Variants of a minibinder against a bacterial acyl-CoA thioesterase

The target was a bacterial YbgC/FadM family acyl-CoA thioesterase.

Target sequence: MEIRVYYEDTDCGGVVYYANYLKYFERARTEFLRDRGQFLTDYMEKGIEFIVVRAEVDYKSPARYNDVLDITTTVSEIARASFIMGYTVLRKEDGKLLASGMTRLACINKNGKPVRIPDSMLKILSN

Starting binder sequence: SALLEALVAELTKAAIEHMGPPPNPAPIRYLDFVARHRGAPDKPLTARFEQRDGEVRLLSVRS

Co-folded model of the target and the binder:
Amino acid sequence: MEIRVYYEDTDCGGVVYYANYLKYFERARTEFLRDRGQFLTDYMEKGIEFIVVRAEVDYKSPARYNDVLDITTTVSEIARASFIMGYTVLRKEDGKLLASGMTRLACINKNGKPVRIPDSMLKILSN
Amino acid sequence: SALLEALVAELTKAAIEHMGPPPNPAPIRYLDFVARHRGAPDKPLTARFEQRDGEVRLLSVRS
């Protein structure tokens, strides 16, 4: 997935705010699921929500205004009621690794209690 | 330091946006962030946030 950095993403020196990488991860996760026919809103209508309970970011080099970021998303550590997604952020121009990270998502019901990941989601996470 | 304070502020803002409004009834939720920065790679920033009664607050930070 590609994202261009605009000034709205940066501090006054043109460097991307650290918190914006979490927003980039969310977009990458959304597109990963979209490409595989899954939409979180369909699960929410069934009373199933996926929430991030842990995020880790390794900030290696700053992304700056007008960089094009190439974000790759992977899946690992699929458990009964949670899974981990991994992210890598490369600058497209030179292939430099700018950041990496992970999110753990928990599958919960309307009462906030853990529930088993639905089979439709497990199928796309396992491929 | 100023870099640490700026990172905590950014992570707090991200946590508020990410956790969102709670479902009803509202369980207590926790969110852990770990950030590793090039300037201090051996001392990652860890922060824990709590969502309680619709409010998100920083419970702890460690570097």

Every structure and outcome described here was computed, and none rests on a binding measurement.

The first candidate, E17V/R36S, ranked about level with the starting design, which remained the template, the best design so far. In the binder's first helix, Val17 replaced a salt bridge to target Lys23 with simple packing. In its first strand, Ser36 gave up a salt bridge to target Glu56 but kept the backbone hydrogen bonds to target Val57 and Tyr59. Neither salt bridge appeared essential.

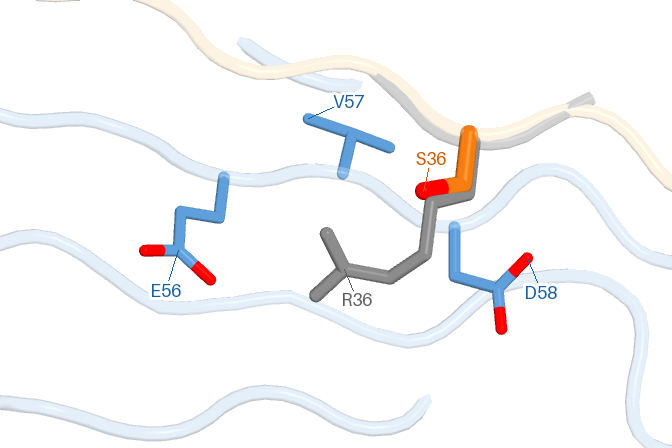
R36S beside target Glu56, Val57 and Asp58, with the old side chain in gray, the new one in orange and target residues in blue. Throughout, dashed lines are the polar contacts of just the one model drawn; the discussion ignores those that don't recur across predictions.

P27V ranked higher and became the template. Pro27, in a binder loop, had rested against target Gly112, and valine reached Asn111 as well. The branched side chain may have fitted this target loop more closely, although a backbone freed from the proline ring could also have helped.

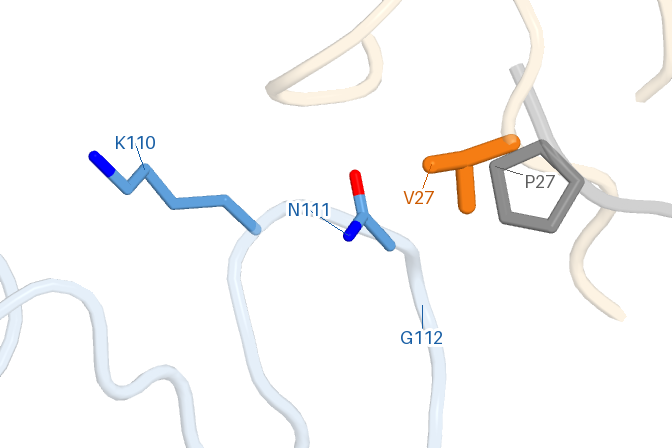
P27V beside target Lys110, Asn111 and Gly112.

V34K left the ranking about unchanged and was not kept. Like valine, the lysine in the binder strand made backbone hydrogen bonds to target Ala55 and Val57 and lay against Glu56. It formed no salt bridge to that glutamate, and binder Arg36 lost its own. The position seemed to contribute mainly through its backbone.

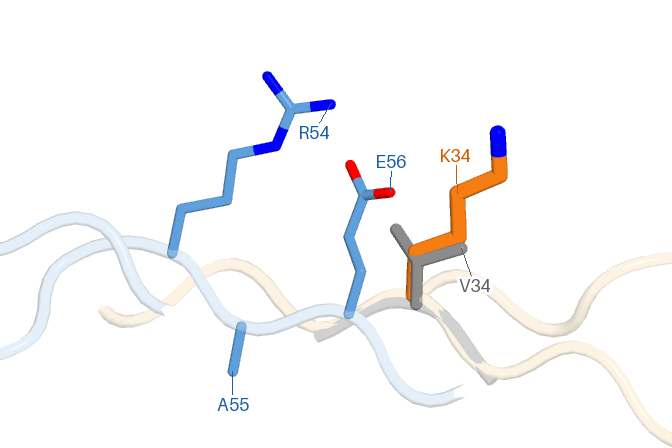
V34K with target Arg54, Ala55 and Glu56.

The candidate carrying R36K/R38L ranked far lower. In the template, binder Arg36 paired with target Glu56, while Arg38, in the following loop, made a backbone hydrogen bond to target Tyr59 and lay against the like-charged Lys60. The candidate could not be placed reliably on the target, so its contacts offered no explanation and neither swap could be singled out.

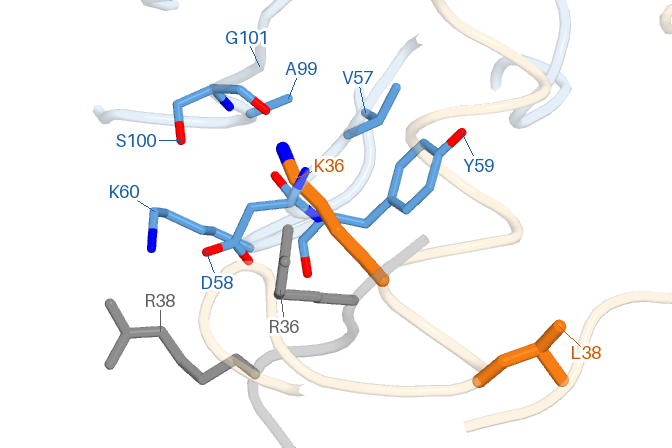
R36K/R38L laid onto the template's pose, near target Val57, Asp58, Tyr59 and Lys60.

V27E/R29F also ranked far lower, again without a dependable bound structure. Binder Val27 had contacted target Asn111 and Gly112, and Arg29, in the binder strand, had lain against target Ile51. Adding an acid and removing a base may have been unfavorable near target Glu49, but the two swaps were not separated.

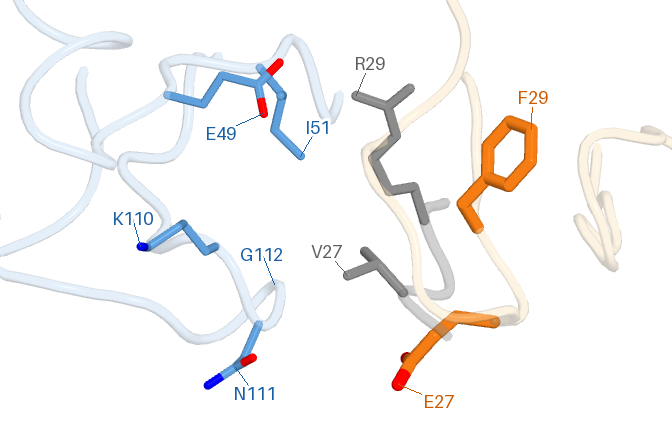
V27E/R29F superimposed on the template's pose, with target Glu49, Ile51, Asn111 and Gly112.

With H37P the ranking stayed about the same, and the template was retained. His37 in the binder strand had packed against target Tyr18, whereas proline only grazed Tyr18 and Tyr59. This suggested that the histidine had contributed little.

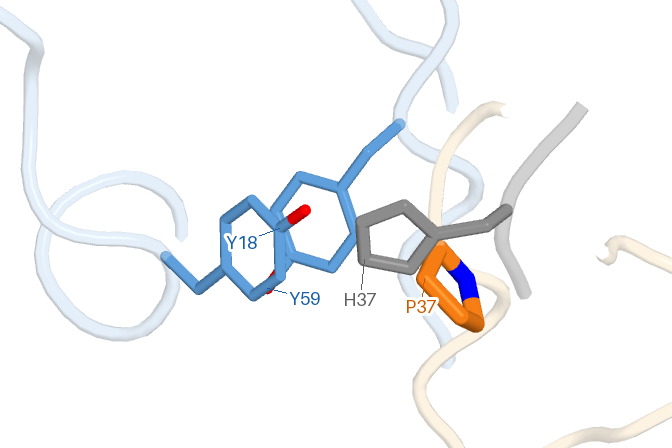
H37P beside target Tyr18 and Tyr59.

A35Y/R36K ranked lower. In the binder strand, Tyr35 added contact with target Tyr18 to the one alanine had made with Tyr59, and Lys36 formed a salt bridge to target Asp58 in place of arginine's to Glu56. Binder Leu31 lost its contact with target Arg54. The bulky tyrosine may have disturbed the seating of the strand, although its effect was not isolated.

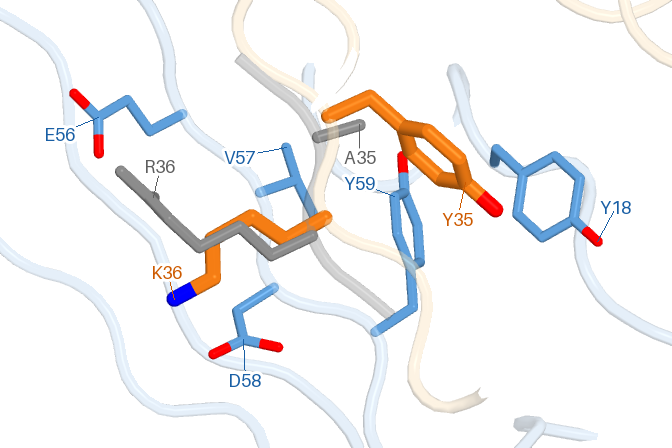
A35Y/R36K with target Tyr18, Glu56, Asp58 and Tyr59.

The pair L7K/R36L likewise ranked lower. Lys7 in the binder helix still met target Tyr18, but put a charged group where leucine had offered the ring a nonpolar surface. Binder Leu36 preserved the backbone pairing without the salt bridge to target Glu56, and binder Phe33 lost contact with target Ala55. Because the serine candidate had tolerated losing that salt bridge, L7K was the likelier, though unproven, cause.

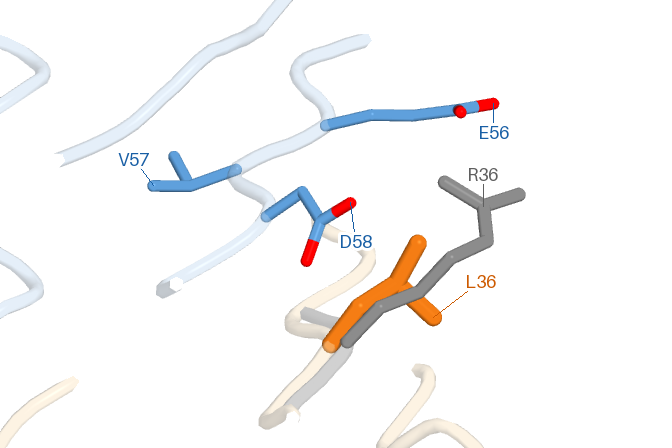
R36L beside target Glu56, Val57 and Asp58.

H18D ranked on a par with the template and was not carried forward. His18 in the binder helix had made only marginal contact with target Leu22, while aspartate formed a salt bridge to the target's Arg29. Binder Arg36 gained another with target Asp58. These charge pairs brought no evident benefit, perhaps because they only repaid the cost of drawing charged groups away from water.

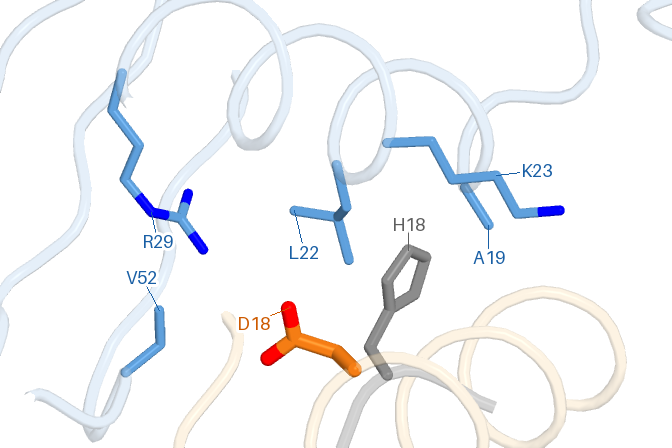
H18D among target Ala19, Leu22, Lys23, Arg29 and Val52.

H37L ranked higher and was adopted. Where binder His37 had contacted only target Tyr18, leucine packed against both Tyr18 and Tyr59. Binder Asn24 also gained a hydrogen bond to the backbone of target Lys110. A nonpolar side chain long enough to engage both tyrosines probably suited this patch, which would explain why the shorter proline had made no difference.

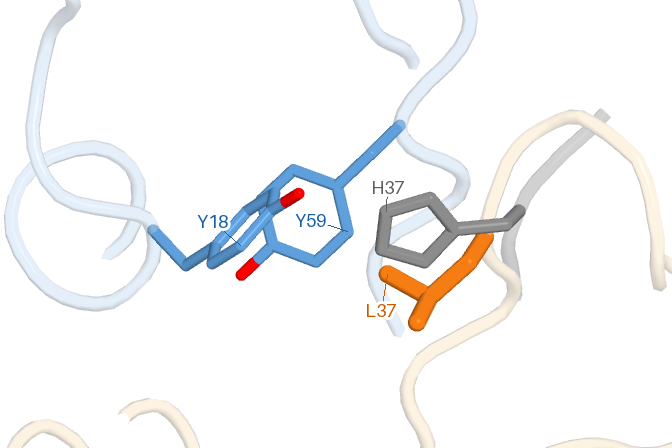
H37L beside target Tyr18 and Tyr59.

The L3E/F33I candidate ranked higher, and both swaps entered the template. Position 3 in the binder helix had no consistent target contact before or after. In the strand, Phe33 had touched target Leu22, Ala55 and Val57, whereas isoleucine kept only Leu22. Binder Asp32 gained a salt bridge to target Arg54, and binder Asn24 lost its hydrogen bond. The contacts did not clearly account for the improvement or assign it to either swap.

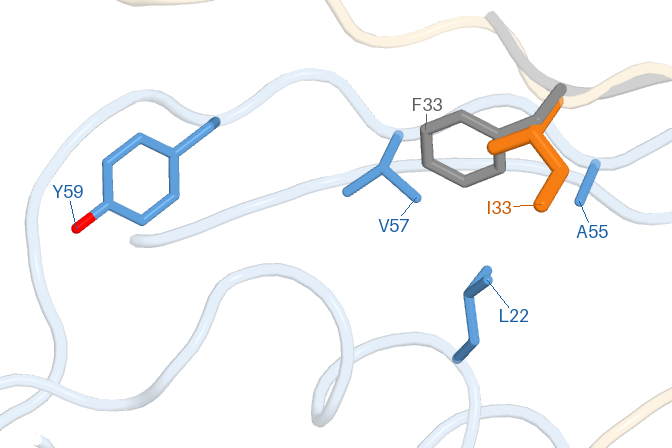
F33I with target Leu22, Ala55, Val57 and Tyr59.

A35R ranked far lower. Ala35 in the binder strand had only brushed target Val57. Arginine reached target Tyr18 and formed a salt bridge to Asp11, but the binder shifted on the target. Binder Leu7 lost target Tyr18, and binder Glu10 lost its packing on target Tyr17 and its hydrogen bond to the Tyr18 backbone. Together with the earlier tyrosine candidate, this suggested that position 35 had little room for a large side chain.

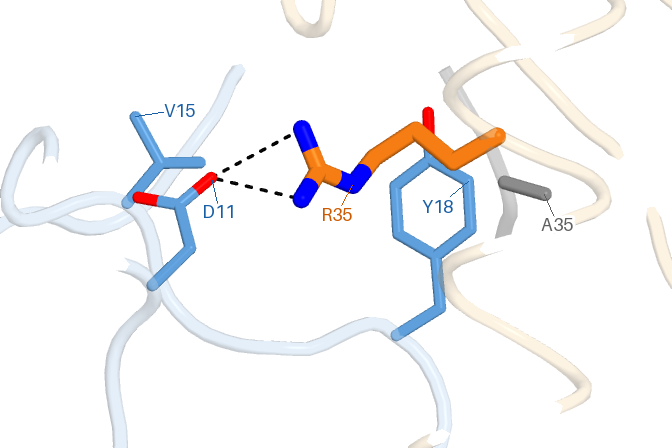
A35R with target Asp11, Val15 and Tyr18, the old binder laid onto the new pose.

With E10H/R29W the design ranked far lower. Glu10 in the binder helix had packed against target Tyr17 and Tyr18 and hydrogen-bonded to the backbone of Tyr18 and Ala19. Histidine retained only the Tyr17 contact. Binder Trp29 lay against target Ile51 as arginine had, but carried no charge. A carboxylate is well suited to backbone amides at the start of a helix, so its loss was a plausible cause, though either swap could have been responsible.

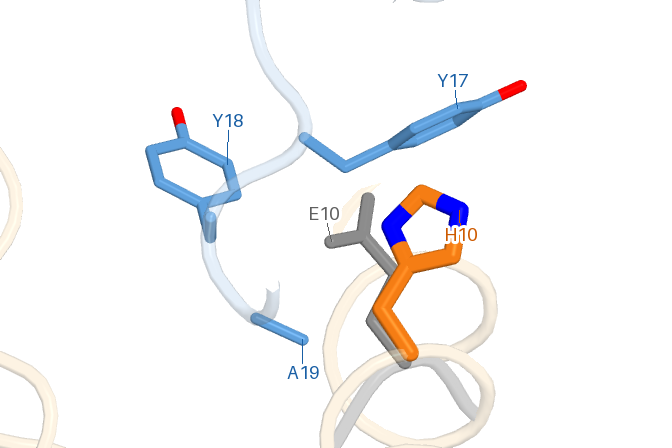
E10H beside target Tyr17, Tyr18 and Ala19.

Y30F ranked far lower and yielded no reliable placement of the binder. The swap removed only a hydroxyl group from a strand residue that had scarcely touched target Val52 and Val53, so the interface contacts did not explain the result. A role for the hydroxyl in the binder's own fold remained possible.

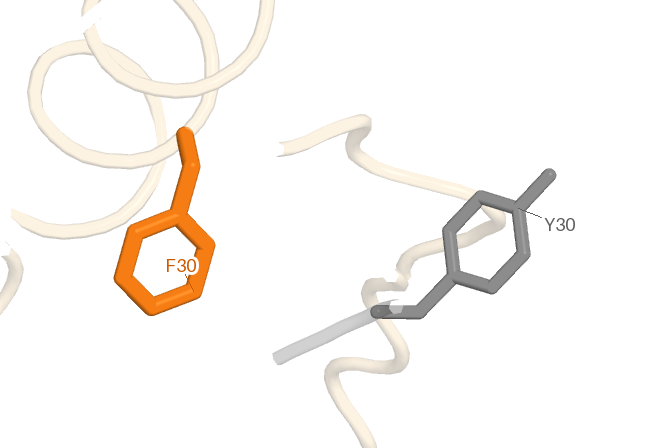
Y30F laid onto the template's pose, with no target residue near enough to draw.

L4R/E17Y ranked higher and became the template. Both positions lay in the binder's first helix, and neither Leu4 nor Arg4 made steady contact with the target. Binder Tyr17 packed against target Lys23 in place of the glutamate's salt bridge, while binder His18 exchanged contact with target Val52 for Glu26. A ring may cover the hydrocarbon stem of lysine better than the valine tried earlier, but a contribution from Arg4 could not be excluded.

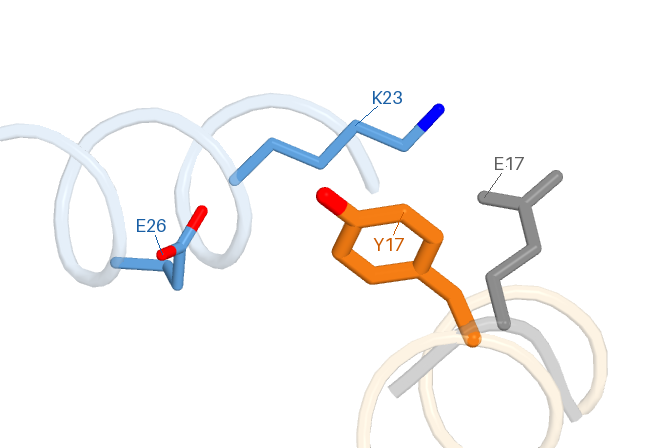
E17Y beside target Lys23 and Glu26.

The single swap R29K ranked far lower. In this template, binder Arg29 formed a salt bridge to target Glu49 and packed against Ile51, whereas lysine held no consistent contact. The binder moved, and its His18, Val27 and Asp32 lost contacts with target Glu26, Asn111 and Arg54, respectively. Positive charge alone was apparently insufficient, pointing to a need for arginine's reach and its flat, hydrogen-bonding guanidinium group.

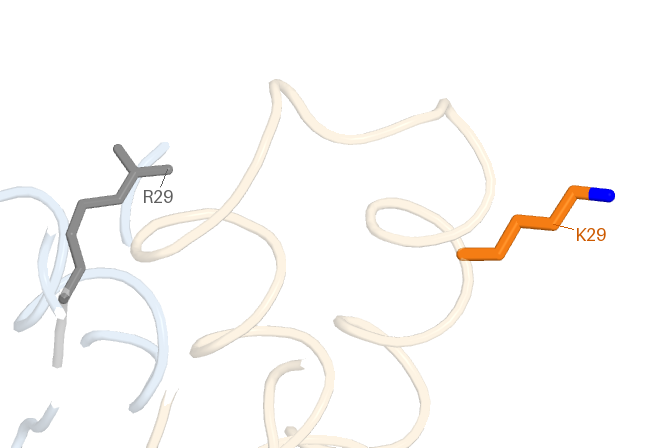
R29K with the old binder laid onto the new pose and no target residue close enough to show.

H18L/P23R ranked higher, and both swaps were kept. In the binder loop, Pro23 had touched target Lys110, while arginine packed against Met44 and Glu49 and hydrogen-bonded to the Met44 backbone. In the helix, Leu18 met target Leu22 and Glu26 more lightly than histidine had, but binder Ala14, Tyr17 and Ile33 gained contacts with target Leu22, Glu26 and Ala55, respectively. The gain could have come from the new loop anchor, a better-seated helix or both.

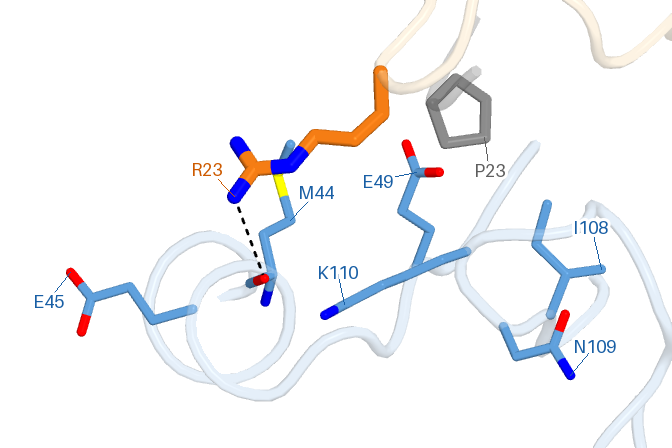
P23R with target Met44, Glu45, Glu49 and Lys110.

L7Y/E10Y ranked far lower. In the binder helix, Tyr7 preserved leucine's contact with target Tyr18. Tyr10 packed against and hydrogen-bonded to target Tyr17, but lost the glutamate's contacts with Tyr18 and Ala19, including the hydrogen bond to the Ala19 backbone. As with histidine at position 10, the loss of backbone bonding was a likely factor, although neither replacement was tested alone.

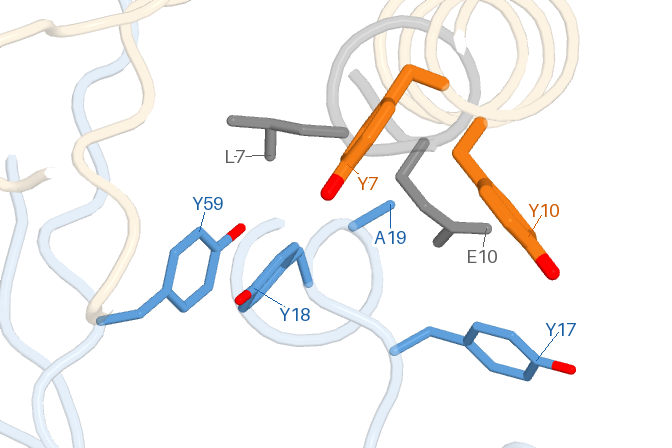
L7Y/E10Y with target Tyr17, Tyr18, Ala19 and Tyr59.

The best design overall was the template produced by H18L/P23R. It carried L3E/L4R/E17Y/H18L/P23R/P27V/F33I/H37L, ranked far higher than the start and had a confidently predicted interface.

Final binder sequence: SAEREALVAELTKAAIYLMGPPRNPAVIRYLDIVARLRGAPDKPLTARFEQRDGEVRLLSVRS

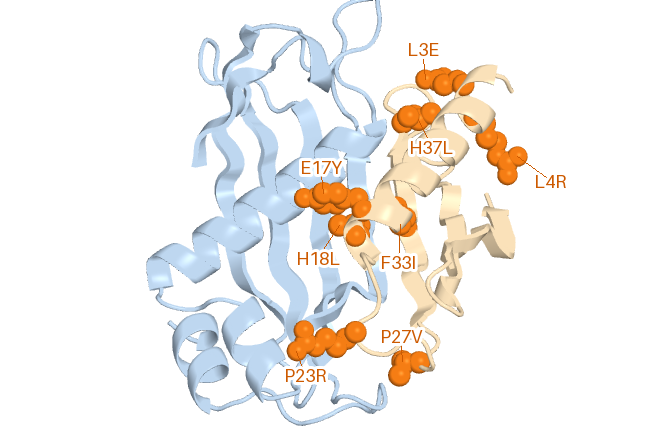
The whole final complex, with the target in pale blue, the binder in pale orange and side chains that differ from the start as orange spheres.

The predictions favored a binder that laid a strand alongside the target's own, with binder positions 32, 34, 36 and 38 making backbone hydrogen bonds to target Val53, Ala55, Val57 and Tyr59. Lysine at 34 and serine at 36 were tolerated, although the paired swaps that placed lysine or leucine at 36 ranked lower. The intervening positions supplied nonpolar packing: binder Leu31 on target Val52 and Val53, Ile33 on Leu22 and Ala55, and Leu37 on Tyr18 and Tyr59. Position 35 was best left as a small alanine.

On the binder helix, the favored arrangement placed Leu7 against target Tyr18, Glu10 at the backbone of target Ala19, and a tyrosine at 17 across target Lys23 and Glu26. Near the start of the strand, the models preferred binder Arg29 against target Glu49 and Ile51, and Val27 against the target loop at Asn111 and Gly112. The best design also reached target Met44 through Arg23.

The changes to avoid, by these predictions, were a bulky residue at binder position 35, removal of the Tyr30 hydroxyl and replacement of Arg29, even by lysine. Paired swaps argued, less directly, for keeping binder Leu7, Glu10 and Arg38. An added salt bridge was no assurance of a higher rank, and the favored candidates were those that adjusted the packing while leaving the strand pairing and helix in place.